The target was MntR, a manganese-responsive transcriptional regulator from Pseudomonadota; the sequence used may represent only one domain. The site was a mostly helical surface, rich in acidic side chains, with several arginines and small hydrophobic patches among them.

Target sequence: MAEDYVELIADLIHQYGEARPVDIAERFGVRAPTVTKTLNRLAREGLITREKYRSVFLTEAGRTLAQECRRRHEIVLRFLIRLGLDPETAERDAEGIEHHVSEQTLALFESYANRP

The binder was a 125-residue nanobody, which began as: QVQLVESGGGSVQAGGSLRLSCAASGSISSFNKLGWFRQAPGKEREGVAALRRDLDITYYADSVKGRFTVSLDNAKNTVYLQMNSLKPEDTALYYCAADPGIFFRRIKARSFDYWGQGTQVTVSA

Here is the predicted structure of the unmutated complex.
Amino acid sequence: MAEDYVELIADLIHQYGEARPVDIAERFGVRAPTVTKTLNRLAREGLITREKYRSVFLTEAGRTLAQECRRRHEIVLRFLIRLGLDPETAERDAEGIEHHVSEQTLALFESYANRP
Amino acid sequence: QVQLVESGGGSVQAGGSLRLSCAASGSISSFNKLGWFRQAPGKEREGVAALRRDLDITYYADSVKGRFTVSLDNAKNTVYLQMNSLKPEDTALYYCAADPGIFFRRIKARSFDYWGQGTQVTVSA
Repeated sequence: MAEDYVELIADLIHQYGEARPVDIAERFGVRAPTVTKTLNRLAREGLITREKYRSVFLTEAGRTLAQECRRRHEIVLRFLIRLGLDPETAERDAEGIEHHVSEQTLALFESYANRP
Repeated sequence: QVQLVESGGGSVQAGGSLRLSCAASGSISSFNKLGWFRQAPGKEREGVAALRRDLDITYYADSVKGRFTVSLDNAKNTVYLQMNSLKPEDTALYYCAADPGIFFRRIKARSFDYWGQGTQVTVSA
């Protein structure tokens, strides 16, 4: 959703210096109007900026969201794998959990995953 | 700029083993996601195995779990796919793929920017 878009935009900017709507459409396997709709919504939400027909940029809020999504995902993923889930299941379950737990809970997950 | 070159394909009888190699022309350390995909005639390309360097995690398609192992040799700039207990349905053109992205979590063909030319694996009954 919004998280997927800001994550991809962050990677494209890091890798290539720009994030173009056509590259976003290709990576998601969706048509250009779908990407445009989503980008307009993300712009209204203050996560990106864009000029018509030009590259997409993350705002400070967008960059923060991408970094936080990565952090939360890695913590939950490592925790679930430590519990004994296979990596494919852990990826799906982490995606379903990571945005619904408190920072206190994440801290406990991280502490448990790091135990010897 | 960076090229991926697969090798190690060939013909083998069912039950046999093959080891595929994927050599990178540049530093493989610049890639976070590394994987193997395959495409049989008349079918869509499918993921076989992948790894994420930042998390040290490997992923496998259900159809190959327990038989295939993906591994990485940083010193040789090479990714391997060890294929054991091969079956005729494993017959396909096998592709190495790589991507430097660390934020975008998807491990699907569309999430990989760099591709090799492919190496043929044929498993006879």

Nothing was measured: all structures and binding effects described here were computed predictions. Residues are numbered sequentially along each chain, not by an antibody scheme. The starting nanobody engaged MntR mainly through its CDR2 and CDR3 loops, and each trial made one substitution in the incumbent, the best design so far.

## Trial 1: Arg110→Asn

The binder with Arg110→Asn was predicted to underperform the incumbent. This CDR3 arginine had hydrogen-bonded to the backbone of target Glu26 and lain against Arg27 and Gly29. Asparagine engaged only target Arg27, including its backbone, so its shorter reach may have mattered in this design.

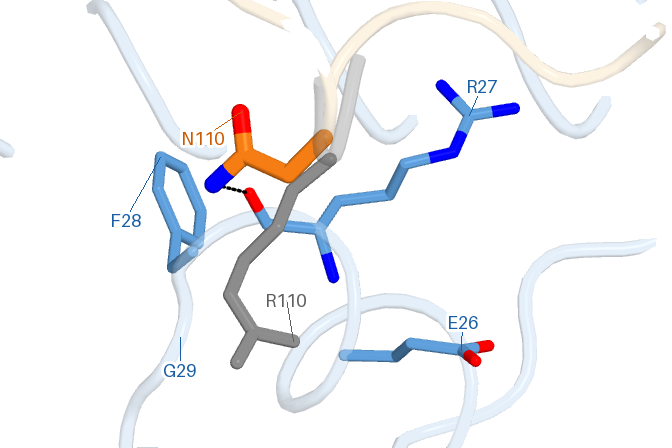
Arg110→Asn, with the old side chain in gray, the new one in orange, and target Glu26, Arg27, Phe28 and Gly29 in blue. Dashes in these pictures mark polar contacts in a single prediction; the discussion ignores those that don't recur across predictions.

## Trial 2: Arg105→Trp

Within the binder, Arg105→Trp did not appreciably alter predicted affinity, and it was not kept. In CDR3, arginine had formed salt bridges with target Glu7 and Glu98 and a hydrogen bond with His73. Tryptophan instead leaned on and hydrogen-bonded to target Glu91, which also gained a salt bridge from binder Arg52. The gains perhaps offset the losses.

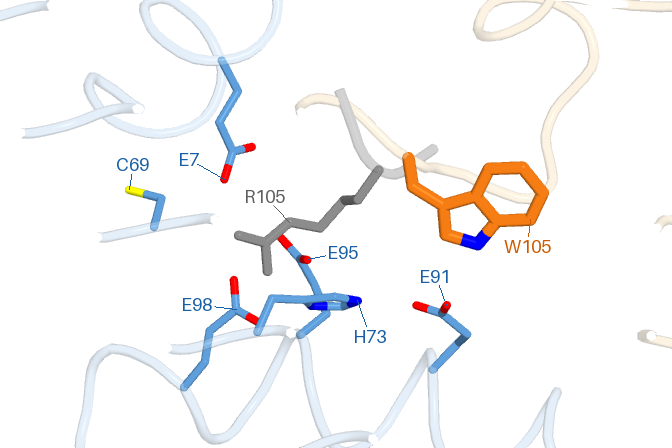
Arg105→Trp among target Glu7, His73, Glu91, Glu95 and Glu98.

## Trial 3: Phe104→Leu

The Phe104→Leu variant's predicted affinity decreased. The CDR3 ring had rested on target Glu7, Leu8 and Phe28, while its backbone hydrogen-bonded to Asp11. The variant could not be placed reliably, so the idea that leucine filled this patch less well remained conjecture.

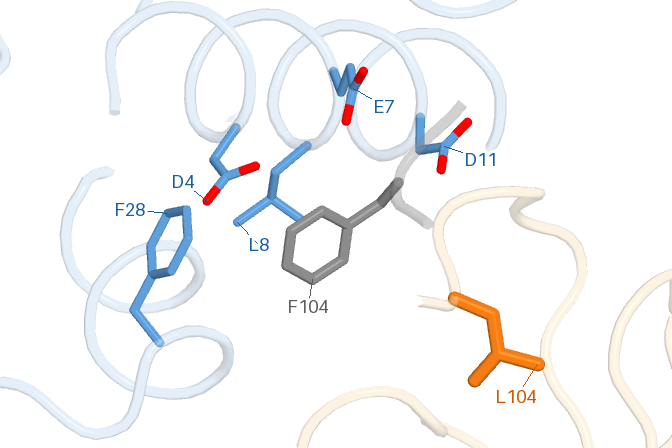
Phe104→Leu, with the variant laid onto the earlier pose, near target Glu7, Leu8, Asp11 and Phe28.

## Trial 4: Phe103→Asn

What Phe103→Asn did to modelled binding was weaken it. This neighbouring ring had touched target Glu7, Ala10, Asp11, Ala66, Gln67 and Arg70. A small polar amide probably could not replace so broad a surface, although the variant's geometry was too uncertain to tell.

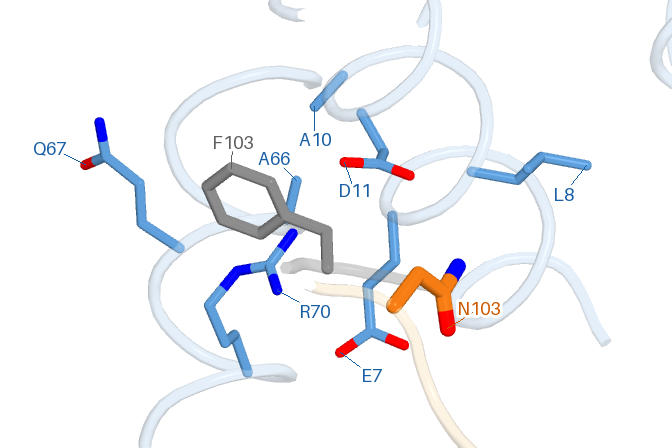
Phe103→Asn with target Glu7, Ala10, Asp11, Ala66, Gln67 and Arg70.

## Trial 5: Ile102→Val

The binder with Ile102→Val was predicted to outbind the incumbent by a wide margin, and replaced it. One methylene smaller, valine kept this CDR3 position's backbone hydrogen bond to target Asp11 and its packing against Arg70, but lost the backbone bond to Arg70.

Elsewhere, binder Arg52 gained a salt bridge with target Glu91, and binder Phe103 left target Ala10, Ala66 and Gln67. Two like-charge pairs also appeared: binder Lys33 near target Arg27, and binder Asp62 near target Asp86. The smaller side chain may have let the loop settle differently, but the local contacts did not explain so large a gain.

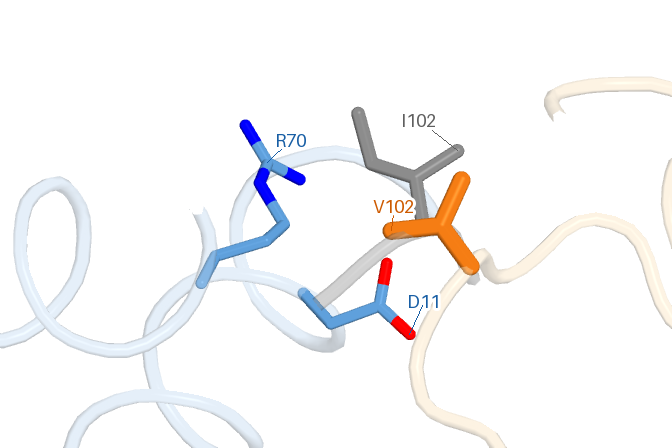
Ile102→Val beside target Asp11 and Arg70.

## Trial 6: Ile57→Leu

Within the binder, now carrying Val102, Ile57→Leu sharply decreased predicted affinity. This CDR2 isoleucine had covered a hydrophobic patch formed by target Leu77, Ile81 and Pro87. Leucine missed Pro87, and the distant backbone hydrogen bond from binder Ser111 to target Arg27 also disappeared. Since the two side chains are isomers, shape seemed to matter beyond hydrophobicity alone.

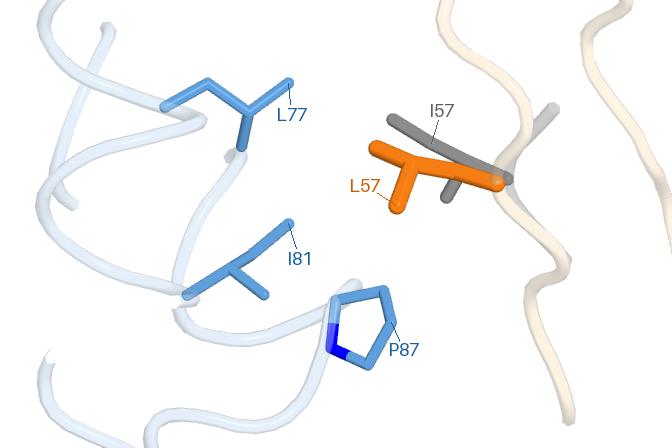
Ile57→Leu with target Leu77, Ile81 and Pro87.

## Trial 7: Asp54→Asn

The Asp54→Asn variant's computed affinity was roughly maintained, and the incumbent stayed. The CDR2 aspartate had sat near the like charge of target Glu74, whereas neutral asparagine only grazed Glu74 and Arg70. Binder Phe104 also lost contact with target Glu91. Any repulsion relieved was apparently small or offset.

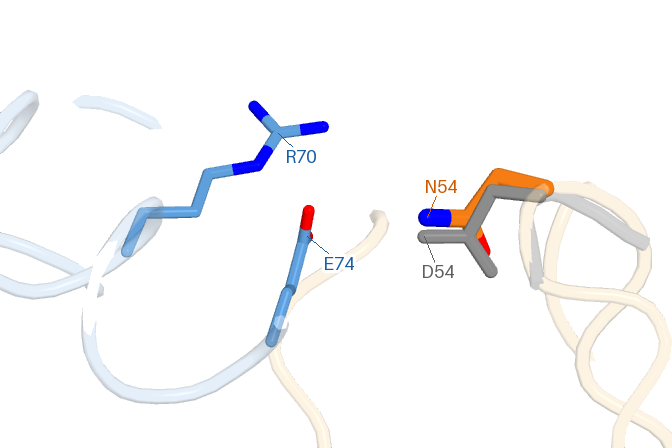
Asp54→Asn near target Arg70 and Glu74.

## Trial 8: Pro100→Ala

What Pro100→Ala did to predicted binding was weaken it. Both residues touched target Gln15 from CDR3, but contacts shifted elsewhere: binder Arg52 lost its salt bridge to target Glu91, while binder Tyr60 and Lys65 engaged target Glu88. Proline restricts the backbone, so its value may have lain in holding the loop's shape.

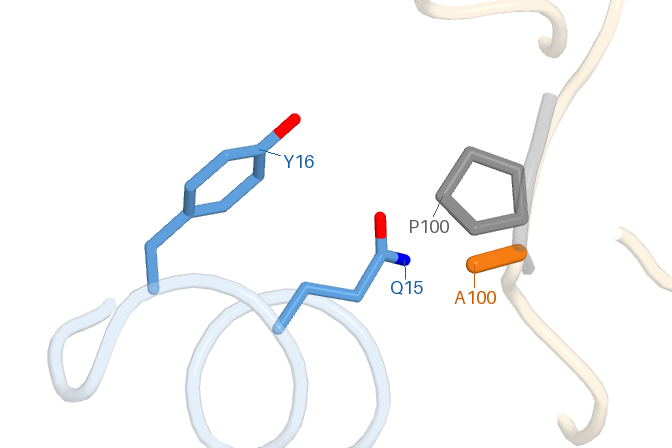
Pro100→Ala beside target Gln15 and Tyr16.

## Trial 9: Asp113→Trp

The binder with Asp113→Trp was predicted to fall far short of the incumbent. The CDR3 aspartate had made a hydrogen bond to target Tyr16 and a salt bridge with Arg27. Tryptophan lay against both and still bonded to Tyr16, but had no charge to offer. The bridge from binder Arg52 to target Glu91 went too. Added bulk seemed a poor exchange for charge pairing.

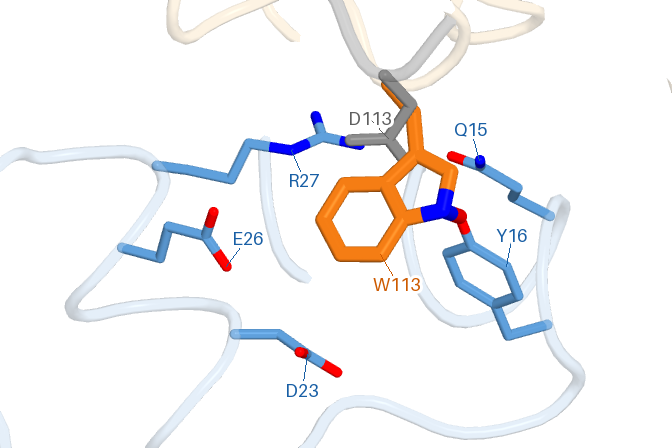
Asp113→Trp with target Gln15, Tyr16, Asp23, Glu26 and Arg27.

## Trial 10: Arg110→Gln

Within the binder, Arg110→Gln left modelled affinity about the same and was not adopted. Arginine in this incumbent lay along target Glu26, Arg27 and Gly29, and glutamine retained the first two contacts. A fairly long, neutral polar side chain appeared sufficient, suggesting that the positive charge contributed little.

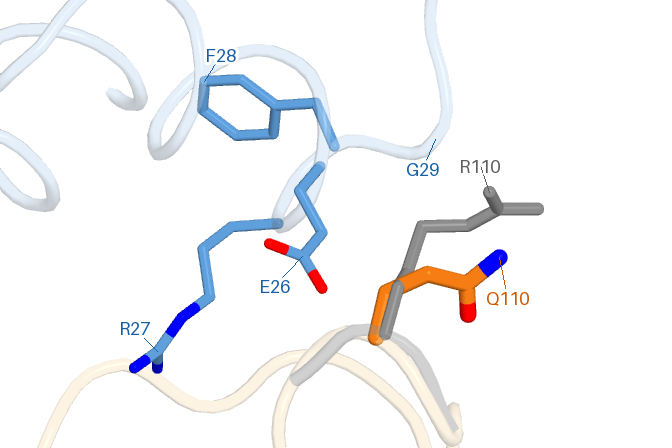
Arg110→Gln alongside target Glu26, Arg27, Phe28 and Gly29.

## Trial 11: Gly101→Leu

The Gly101→Leu variant's predicted affinity increased, and it became the incumbent, with Val102 retained. Lacking a side chain, the CDR3 glycine had scarcely reached target Asp11 and Gln15. Leucine nestled against both, as well as Leu12, Tyr16 and Arg27, and probably helped by filling vacant, partly hydrophobic space. Binder Arg106 also gained a salt bridge with target Glu95, and binder Arg110 a hydrogen bond to the backbone of target Arg27.

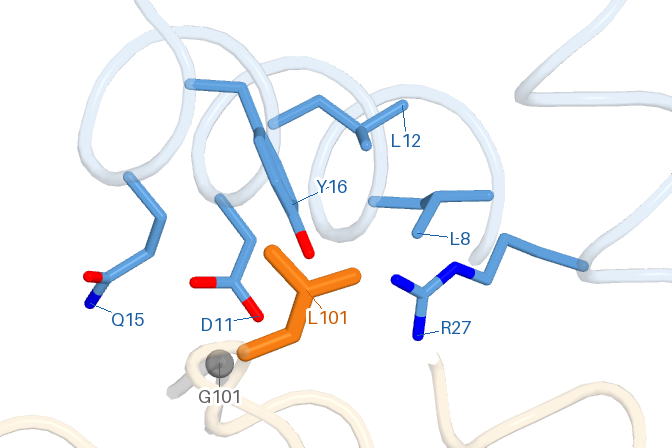
Gly101→Leu among target Asp11, Leu12, Gln15, Tyr16 and Arg27.

## Trial 12: Lys33→Arg

What Lys33→Arg did to computed binding was weaken it greatly. The CDR1 lysine had stood near the like charge of target Arg27, while arginine found no stable target contact. Two salt bridges vanished, from binder Asp99 to target Arg27 and from binder Arg52 to target Glu91. The larger guanidinium group may have disturbed the neighbouring loops despite conserving the charge.

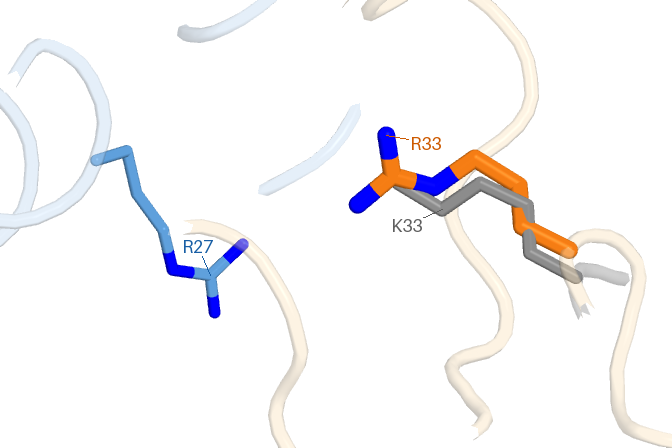
Lys33→Arg near target Arg27.

## Trial 13: Arg110→Phe

The binder with Arg110→Phe was predicted to underperform the incumbent severely. Arginine had bonded to the backbone of target Arg27 and stretched across Arg27, Phe28 and Gly29. Phenylalanine made no lasting contact, and binder Arg106 lost its bridge to target Glu95. A rigid, nonpolar ring seemed ill suited to this exposed stretch of backbone.

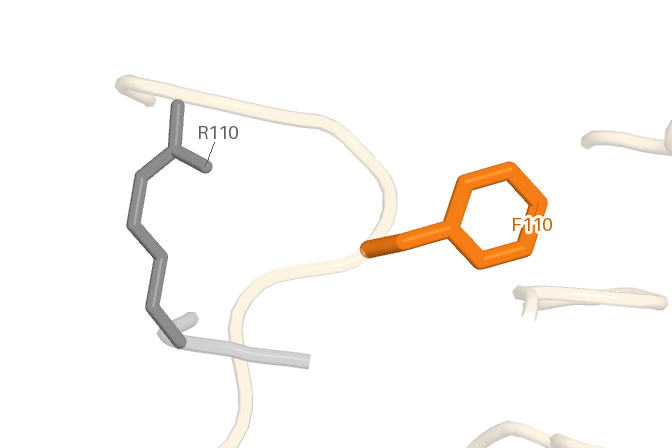
Arg110→Phe, with the old binder laid onto the new pose and no target residue close enough to be drawn.

## Trial 14: Phe104→Lys

Within the binder, Phe104→Lys greatly decreased predicted affinity. By this stage the ring only brushed target His73 and Glu91, its original patch being occupied by binder Phe103. Lysine formed salt bridges with target Asp4 and Glu98 and touched His73 and Glu95. However, binder Arg105 lost its own bridge to target Asp4, and binder Arg110 its packing against target Arg27 and Phe28. The new charge may have competed with an existing pairing and displaced the loop.

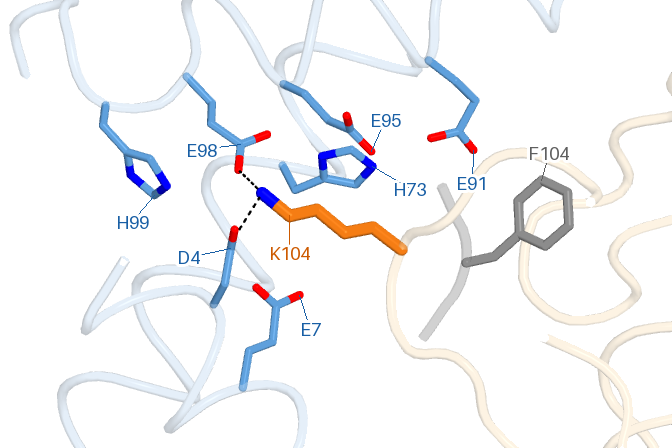
Phe104→Lys among target Asp4, His73, Glu91, Glu95 and Glu98.

## Trial 15: Arg110→Asn

The Arg110→Asn variant's predicted affinity was about maintained this time, and arginine stayed. Asparagine gave up the hydrogen bond to the backbone of target Arg27 and merely skimmed Glu26 through Gly29. The same substitution had been unfavorable in the starting design, so the loop carrying Leu101 and Val102 perhaps depended less on this position.

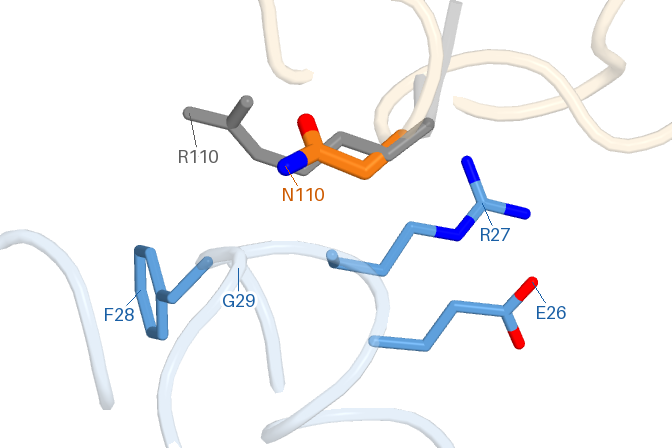
Arg110→Asn beside target Glu26, Arg27, Phe28 and Gly29.

## Trial 16: Ile107→Leu

What Ile107→Leu did to modelled binding was weaken it. The CDR3 isoleucine had pressed against target Glu88, and with leucine that packing gave way to a backbone hydrogen bond. Binder Phe103 gained contact with target Asp11. Isoleucine's branch close to the backbone may have supported the local fit better.

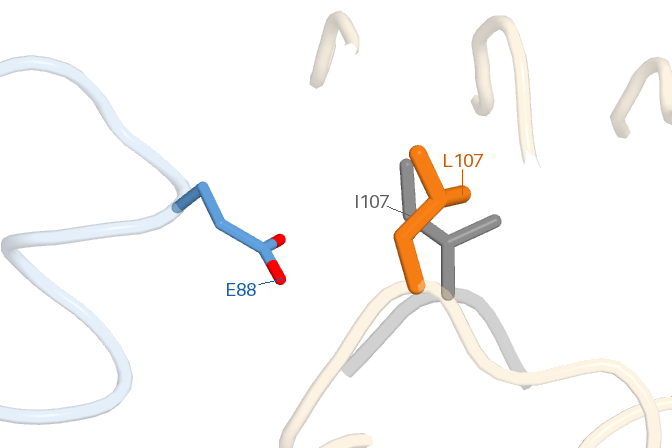
Ile107→Leu next to target Glu88.

## The resulting design

The best design carried Gly101→Leu and Ile102→Val and was predicted to bind far better than the starting nanobody.

Final sequence: QVQLVESGGGSVQAGGSLRLSCAASGSISSFNKLGWFRQAPGKEREGVAALRRDLDITYYADSVKGRFTVSLDNAKNTVYLQMNSLKPEDTALYYCAADPLVFFRRIKARSFDYWGQGTQVTVSA

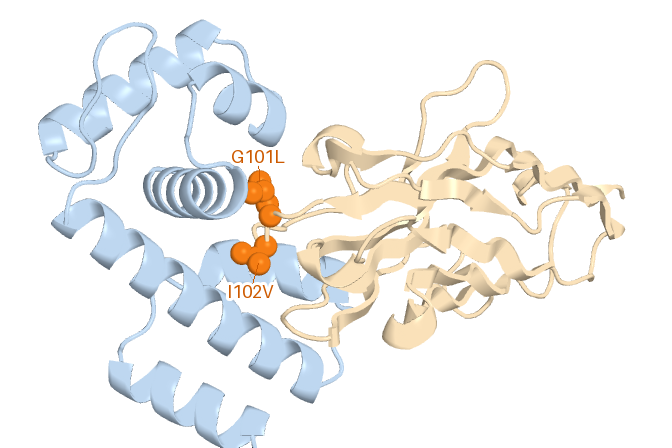
The whole final complex, with the target in pale blue, the binder in pale orange, and binder Leu101 and Val102 as orange spheres.

## What MntR wanted from a binder

The predictions favored a hydrophobic CDR3 segment anchored by backbone hydrogen bonds to target Asp11 and Gln15. In the binder, this meant proline at 100, leucine at 101 against target Leu12 and Tyr16, the smaller valine at 102 against target Arg70, and phenylalanine at 103 on target Leu8 and Phe28. CDR2 supplied a second foothold, with Ile57 on target Leu77, Ile81 and Pro87, beside the untested binder Tyr59.

Charge pairs surrounded this core: binder Asp99 and Asp113 met target Arg27, while binder Arg52, Lys65, Arg105 and Arg106 met the target's acidic residues. The case for keeping a charge was clearest at Asp113. Binder position 54 tolerated asparagine, 105 tolerated tryptophan in the starting design, and 110 accepted polar amides in the later designs.

The predictions disfavored leucine in place of binder Ile57 or Ile107, arginine at 33, and aromatic bulk at 110 or 113. They also went against each replacement tried for binder Phe103 and Phe104, even a lysine at 104 that made new salt bridges to this acidic surface.